# Fitting a minibinder to a greasy patch on an SRPBCC family protein

How does a small helical protein grip a surface made mostly of leucine, methionine, proline and aromatic rings? Such side chains offer few hydrogen bonds, although lysines around them add positive charge. This is the problem posed by a site on our target, an SRPBCC family protein from the Bacteroidota/Chlorobiota group.

Target sequence: MDKKLIHLTADVTLDVPLERAWEVVALGFGDVAQYNPAIAASEFTSEQRAGVGTGRLCHVAPKGFLKEQITRWENQRFFELEVVDTSFPMHTVTSRFSFTPLGERTRVKQDFWYRMKPPMGWLSGLMKKPMQKTLDEGLNGLAHYLDHGEKLTPSLPSSMQ

Starting minibinder, 63 residues: QMTVEELRELLRENKDDPDLVFIIRFYLEHLPGDDDDDGEMREQRRIFFRNFRRFLRRKRRRR

Structure prediction before any mutation:
Amino acid sequence: MDKKLIHLTADVTLDVPLERAWEVVALGFGDVAQYNPAIAASEFTSEQRAGVGTGRLCHVAPKGFLKEQITRWENQRFFELEVVDTSFPMHTVTSRFSFTPLGERTRVKQDFWYRMKPPMGWLSGLMKKPMQKTLDEGLNGLAHYLDHGEKLTPSLPSSMQ
Amino acid sequence: QMTVEELRELLRENKDDPDLVFIIRFYLEHLPGDDDDDGEMREQRRIFFRNFRRFLRRKRRRR
Repeated sequence: MDKKLIHLTADVTLDVPLERAWEVVALGFGDVAQYNPAIAASEFTSEQRAGVGTGRLCHVAPKGFLKEQITRWENQRFFELEVVDTSFPMHTVTSRFSFTPLGERTRVKQDFWYRMKPPMGWLSGLMKKPMQKTLDEGLNGLAHYLDHGEKLTPSLPSSMQ
Repeated sequence: QMTVEELRELLRENKDDPDLVFIIRFYLEHLPGDDDDDGEMREQRRIFFRNFRRFLRRKRRRR
């Protein structure tokens, strides 16, 4: 059993109050495709839409999926999820979204822990920068969606530049 | 060290191996470059190919 996870963090300050940020991100857990440019489509996989045990399926373009489930939940404070099934060669993926009210604005922080499955553990460190970019783009997409009501276009591959 | 063309050929030859497909696609999307890149990118490519050769050798023994 591995003992070490790569830990990444990302954050954004949203121009909405806590209740609105929570509504979109936490209560809208299965609707993440509305704003995250990395997610082409998403849906709830559970009857419940809030709290521990709430699930979602995320489709990643052009191919791939992540099936996720909420494992910790404190209303309007944070929630934590784990990937319970995926087409990607990941061994462990856990993420935590934390919400801090700043008057009429809200800071959202994402903690992200991952490791690649054996024998590809060596790839885990090489993925840090691409993964960090994906996390940052996800939170920036959220901010854009809340500001403009539209989803950002996914970034072009670097070979297009 | 394999060229981009060699990696694409290996990808075509092994499309039913999801681990190998993921590894090659990762390289092609994030790591290709030349000697003009900064030292970090060159080091990342070196680490990649050192481990990738080991990964390929391991797969060949299993065939």

None of these binders was made or tested, so every structure and binding effect here is a prediction.

The binder meets the target with helices 2 and 3, covering a helical stretch from target W122 to P130 and nearby residues such as F88, P89 and M116. Each trial makes one or more swaps in the baseline, the best binder so far.

## Trial 1: H30->N

What happens when a histidine on helix 2 becomes a smaller amide?

Result: The swap is predicted to be harmless but no help, and the baseline stays. Both side chains rest against target P130, so this contact does not appear to need a ring.

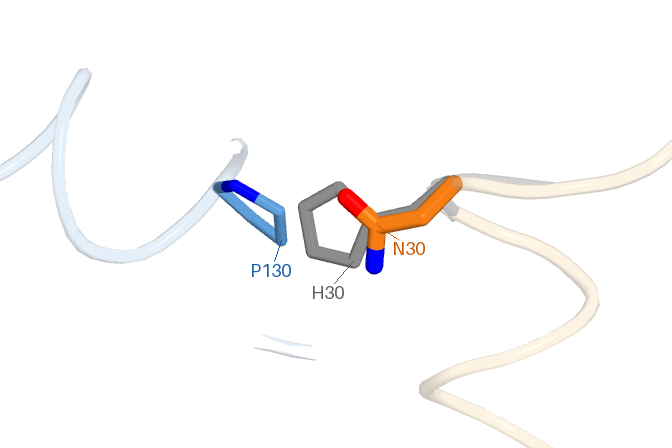
H30->N beside target P130, with the old side chain in gray, the new one in orange and the target in blue. Here and below, any dashes link polar atoms that lie close in one sampled model; only those that persist from model to model count as bonds in the text.

## Trial 2: E40->D

Does it matter if an acid on helix 3 is one carbon shorter?

Result: Predicted binding is about the same, and E40 is kept. Aspartate forms the same salt bridge with target K129, perhaps because the flexible lysine makes up the distance.

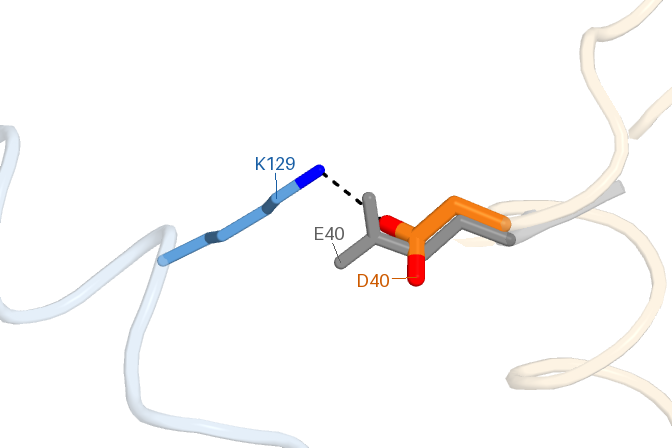
E40->D shown with target K129.

## Trial 3: F55->Y

What does adding a hydroxyl to this helix 3 ring do?

Result: The swap is predicted to boost binding, and Y55 joins the baseline. Binder F55 lies against target P119, whereas Y55 also reaches target W122. Binder F52, a turn away, now meets W122 too. The longer side chain may help both rings settle around the tryptophan.

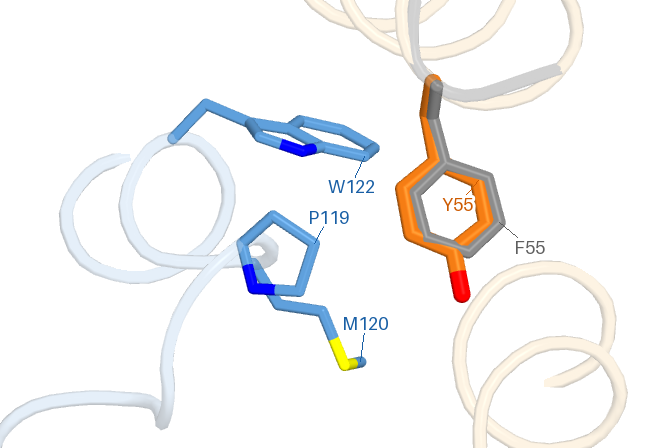
F55->Y with target P119, M120 and W122.

## Trial 4: F22->I + N51->Y + F52->M + R58->S

Can the binder trade two phenylalanines for aliphatic residues while helix 3 takes on a tyrosine and a serine?

Result: This set comes out far behind in the prediction and is dropped. In the baseline, binder F22 nestles among target F88, P89, M116, L123 and M127. Binder N51 and F52 touch target W122, and R58 grazes target P119. The variant cannot be placed reliably, so blaming the missing rings is only an inference.

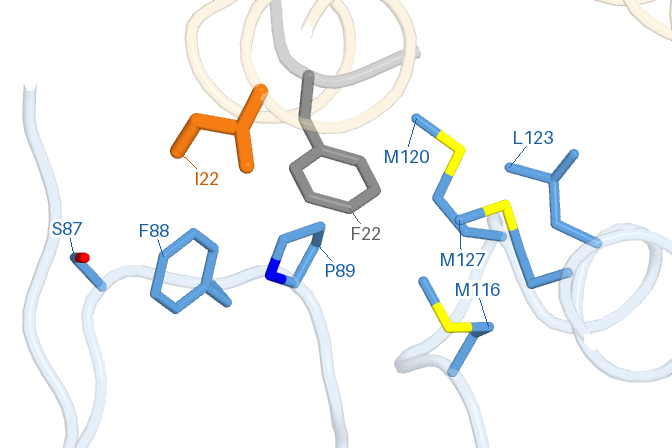
F22->I among target F88, P89, M116, L123 and M127.

## Trial 5: F26->L + H30->E + F52->Y + R58->L

What if two helix 2 rings become leucine and glutamate, with a hydroxyl added and a charge removed on helix 3?

Result: The calculation strongly disfavors the set, and the baseline stands. No dependable bound structure emerges. Binder F26 normally spans target L123, L126, M127 and P130, which a leucine may be too small to cover. The other swaps, facing target P130, W122 and P119, could also contribute.

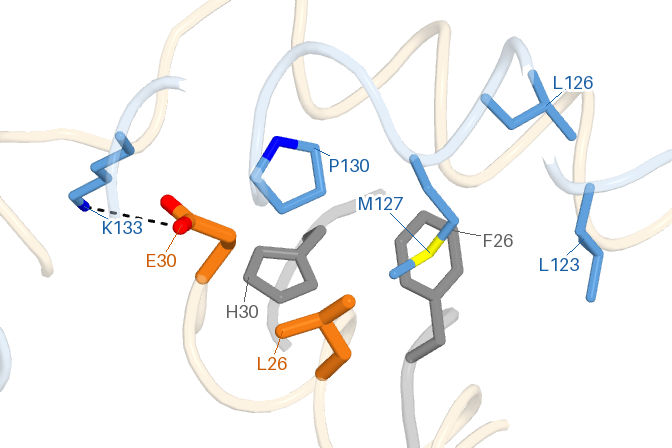
F26->L + H30->E with target L123, L126, M127, P130 and K133.

## Trial 6: D19->N + F22->M + I47->M + Y55->H

How do a neutralized acid, two methionines and a smaller ring fare across the two helices?

Result: Together they are predicted to diminish binding sharply, and none is kept. Binder N19 still touches target M120 but lacks the salt bridge D19 makes with target K117. Binder M22 retains only target P89 from the cluster around F22. On helix 3, M47 lets go of target L126, H55 only brushes target P119 and W122, and F52 loses W122. With contacts thinning so widely, no single swap can be blamed.

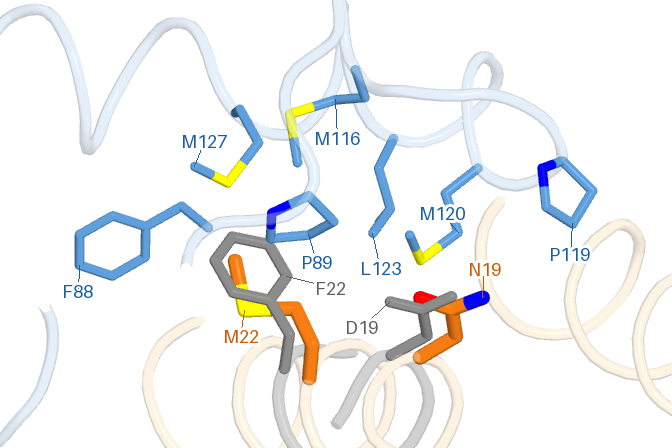
F22->M + D19->N near target F88, P89, M116, M120 and L123.

## Trial 7: F22->M + I23->V + E40->L + I47->T

Suppose methionine at 22 comes instead with two shortened isoleucines and a leucine in place of an acid. What then?

Result: The combination is predicted to be very harmful and is set aside. The swaps alter the F22 cluster, trim side chains that meet target M120 and W122 (binder I23) and target L126 (binder I47), and remove the acid paired with target K129. Lost nonpolar bulk is a plausible cause, but the variant's position is too uncertain to tell.

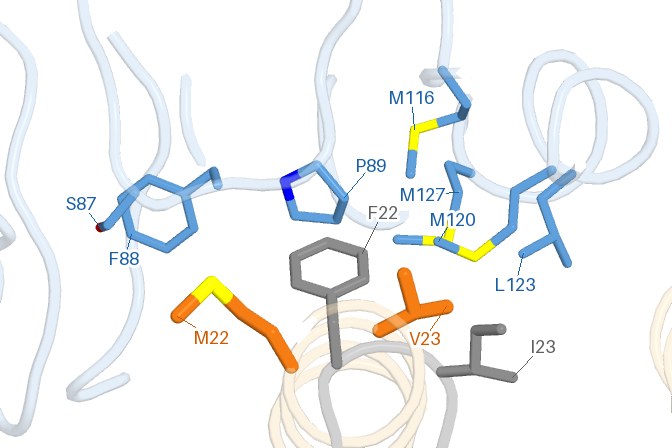
F22->M + I23->V with target F88, P89, M116, M120 and L123.

## Trial 8: F22->M + I23->V + F48->Y + N51->R

How does the same helix 2 pair behave with a new hydroxyl and an arginine on helix 3?

Result: It falls far behind in the prediction, leaving the baseline unchanged. Binder F48 ordinarily sits against target W122, L123 and L126, where a hydroxyl might be buried without a partner. Arginine at 51 could in principle stack on target W122, but there is no trustworthy complex in which to check either idea.

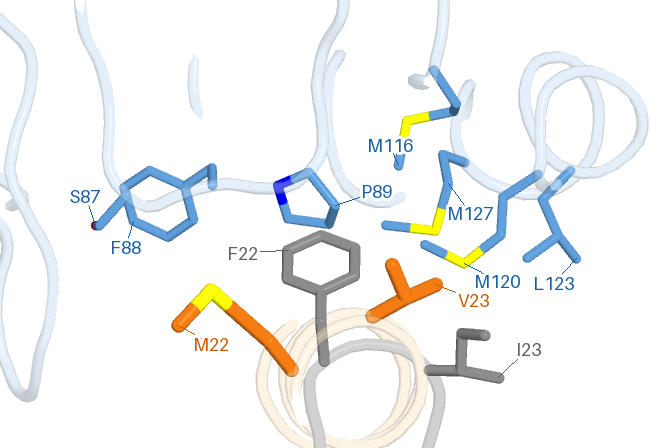
F22->M + I23->V facing target F88, P89, M116, L123 and M127.

## Trial 9: F26->Y + E40->I + I47->A + F52->I

With F22 left alone, what follows from a tyrosine on helix 2 and three aliphatic swaps on helix 3?

Result: Predicted binding is greatly diminished, and the set is discarded. It brings a hydroxyl to the ring facing target M127 and P130, removes the partner of target K129, and shrinks the side chains covering target L126 and W122. Any of these could matter, as the model finds no convincing way to seat the variant.

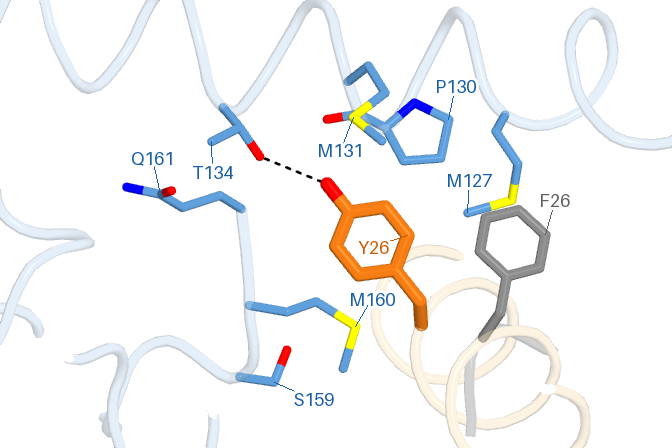
F26->Y with target M127, P130, M131, T134 and M160.

## Trial 10: R25->E + P32->A + E43->R + Q44->L

What comes of reversing a charge on each interface helix, replacing a loop proline and turning a glutamine into leucine?

Result: The set comes out ahead in the prediction, and all four swaps enter the baseline. Binder R25 has no lasting partner on the target, but E25 forms a salt bridge with target K63. Binder L44 touches target L126 as Q44 does, now matching leucine with leucine. Positions 32 and 43 make no stable target contact before or after. The charge pair and the greasier contact are the likeliest reasons, though neither is isolated.

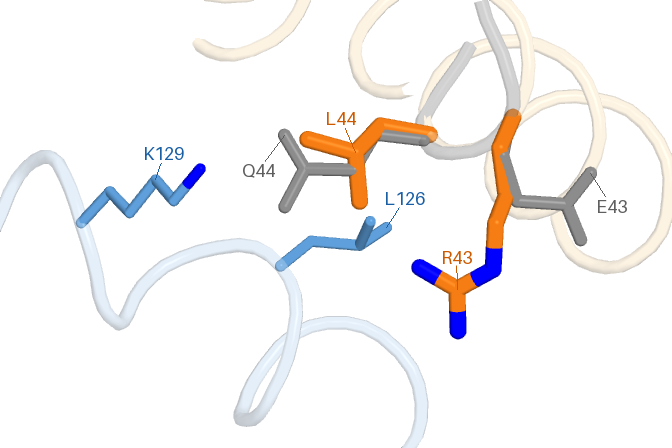
Q44->L + E43->R beside target L126 and K129.

## Trial 11: H30->N

Does asparagine at this helix 2 position act differently in the new baseline?

Result: It is again neutral in the calculation, and H30 stays. Either residue leans on target P130, just as in trial 1.

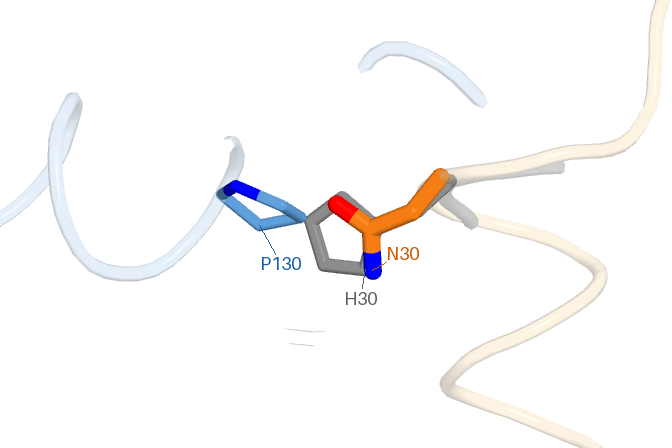
H30->N next to target P130.

## Trial 12: M2->L + E25->R + L44->K + Y55->F

What if positions 25 and 55 revert, 44 becomes lysine, and a methionine near the N terminus becomes leucine?

Result: The calculation disfavors this set, so it is not adopted. The salt bridge to target K63 disappears, as expected when an acid turns basic. Binder F55 keeps target P119, but both it and F52 lose target W122, mirroring trial 3. Binder K44 still touches target L126, and position 2 stays out of the interface. The two reversions probably account for much of the loss.

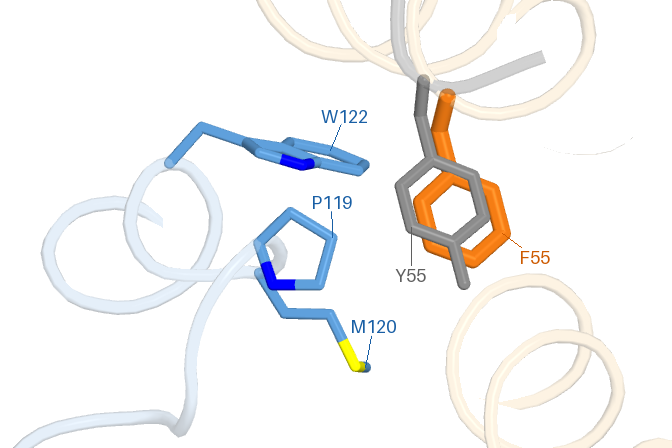
Y55->F with target P119, M120 and W122.

## Trial 13: F22->W + H30->G + L44->M + F48->M

How does the binder respond to a larger ring and a glycine on helix 2, plus two methionines on helix 3?

Result: These swaps are predicted to be severely harmful, and the baseline holds. Tryptophan may crowd the space between target F88 and M127, glycine may loosen the helix near target P130, and flexible methionines may fit less snugly around target L126. These remain guesses, since no reliable binding arrangement is found.

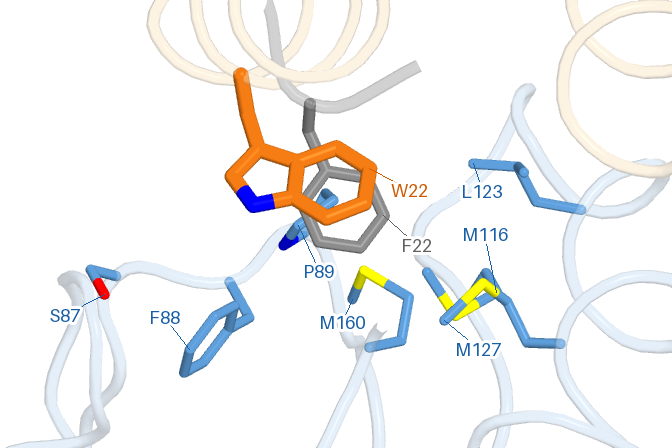
F22->W among target F88, P89, M116, L123 and M127.

## Trial 14: F22->T + I23->L + F52->L + Y55->F

What about a small polar residue at 22, leucines at 23 and 52, and no hydroxyl at 55?

Result: The design lands far behind in the prediction and is dropped. Binder T22 touches target P89 and M120 but gives up F88, M116, L123 and M127. Binder L23 preserves the contacts of I23, while L52 only skims target W122 and F55 loses it. Elsewhere, binder F26 parts from target P130 and F48 from target L123, suggesting that the whole interface loosens.

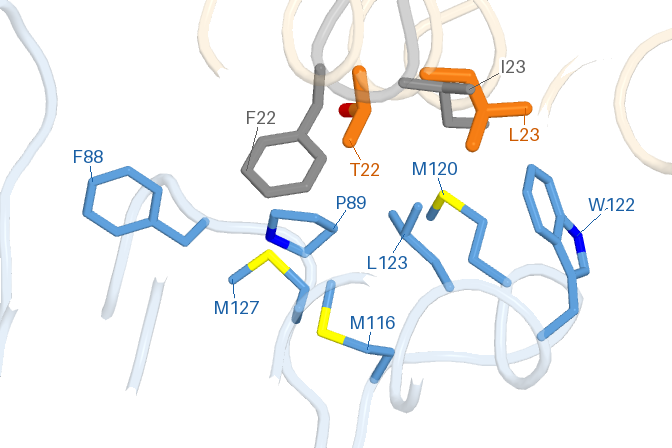
F22->T + I23->L with target F88, P89, M116, M120 and W122.

## Trial 15: K15->E

Does reversing a charge in a binder loop make a difference?

Result: The swap is predicted to be harmless, with no gain, and K15 remains. Neither side chain engages the target steadily, which probably explains the indifference.

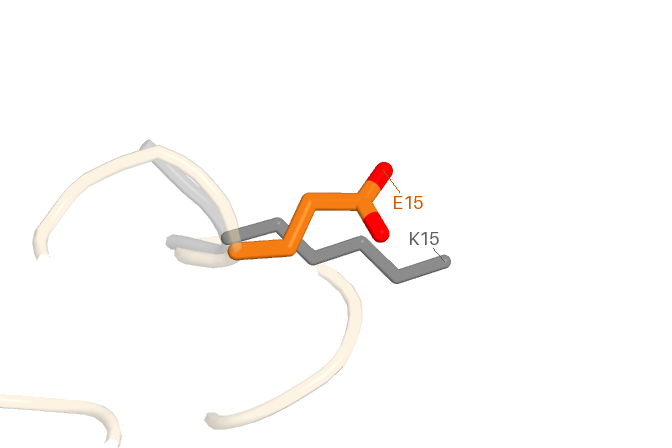
K15->E, with no target residue near enough to be drawn.

## Trial 16: F52->L

On its own, can leucine stand in for this helix 3 phenylalanine?

Result: The swap is predicted to diminish binding, so F52 stays. The ring rests on target W122, which leucine hardly reaches, and binder F48 also loses target L123. A broad, flat side chain seems both to cover the tryptophan and to support its neighbor. The predicted loss is smaller than in trial 14, implying that the other swaps there add harm.

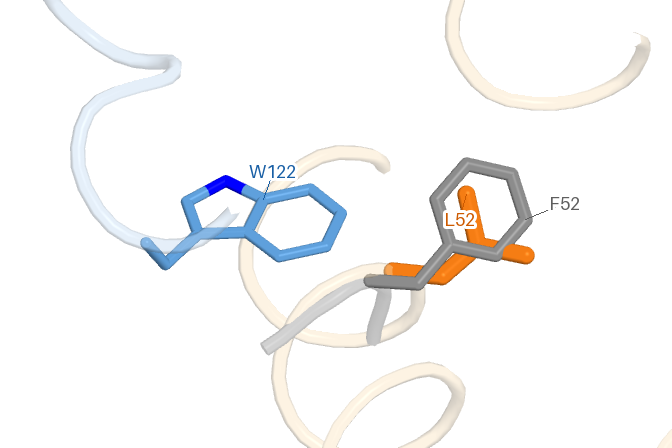
F52->L beside target W122.

## What this target wants from a binder

The best design overall carries R25->E + P32->A + E43->R + Q44->L + F55->Y. It comes out ahead of the start in the prediction, with a confidently modelled interface.

Final sequence: QMTVEELRELLRENKDDPDLVFIIEFYLEHLAGDDDDDGEMRRLRRIFFRNFRRYLRRKRRRR

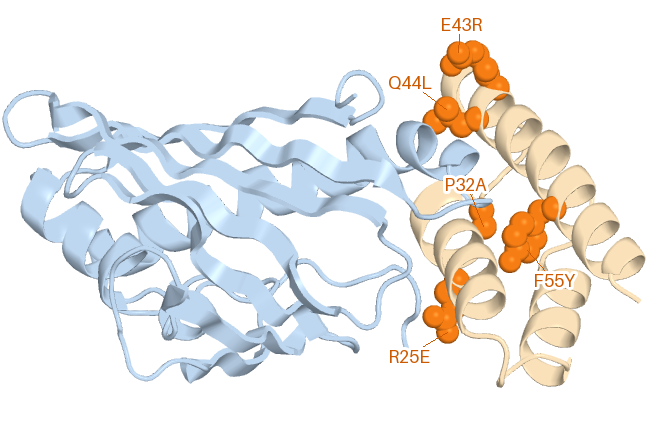
The final complex, with the target in pale blue, the binder in pale orange and side chains that differ from the start as orange spheres.

The predictions favor a nonpolar center, with binder F22, F26 and F48 gathered around target L123 and flanked by binder I23, L44 and I47. They also favor aromatic rings against target W122. Single swaps support phenylalanine over leucine at 52 and tyrosine over phenylalanine at 55.

At the rim, the favored design pairs binder acids D19, E25 and E40 with target K117, K63 and K129, respectively. Aspartate serves about as well at 40, as do asparagine at 30 and glutamate at loop position 15.

The predictions argue against removing those rim acids or changing the size or polarity of the central phenylalanines. Every design that replaces F22, F26 or F48 falls far behind, although always with other swaps present, so the cost of each alone remains unknown.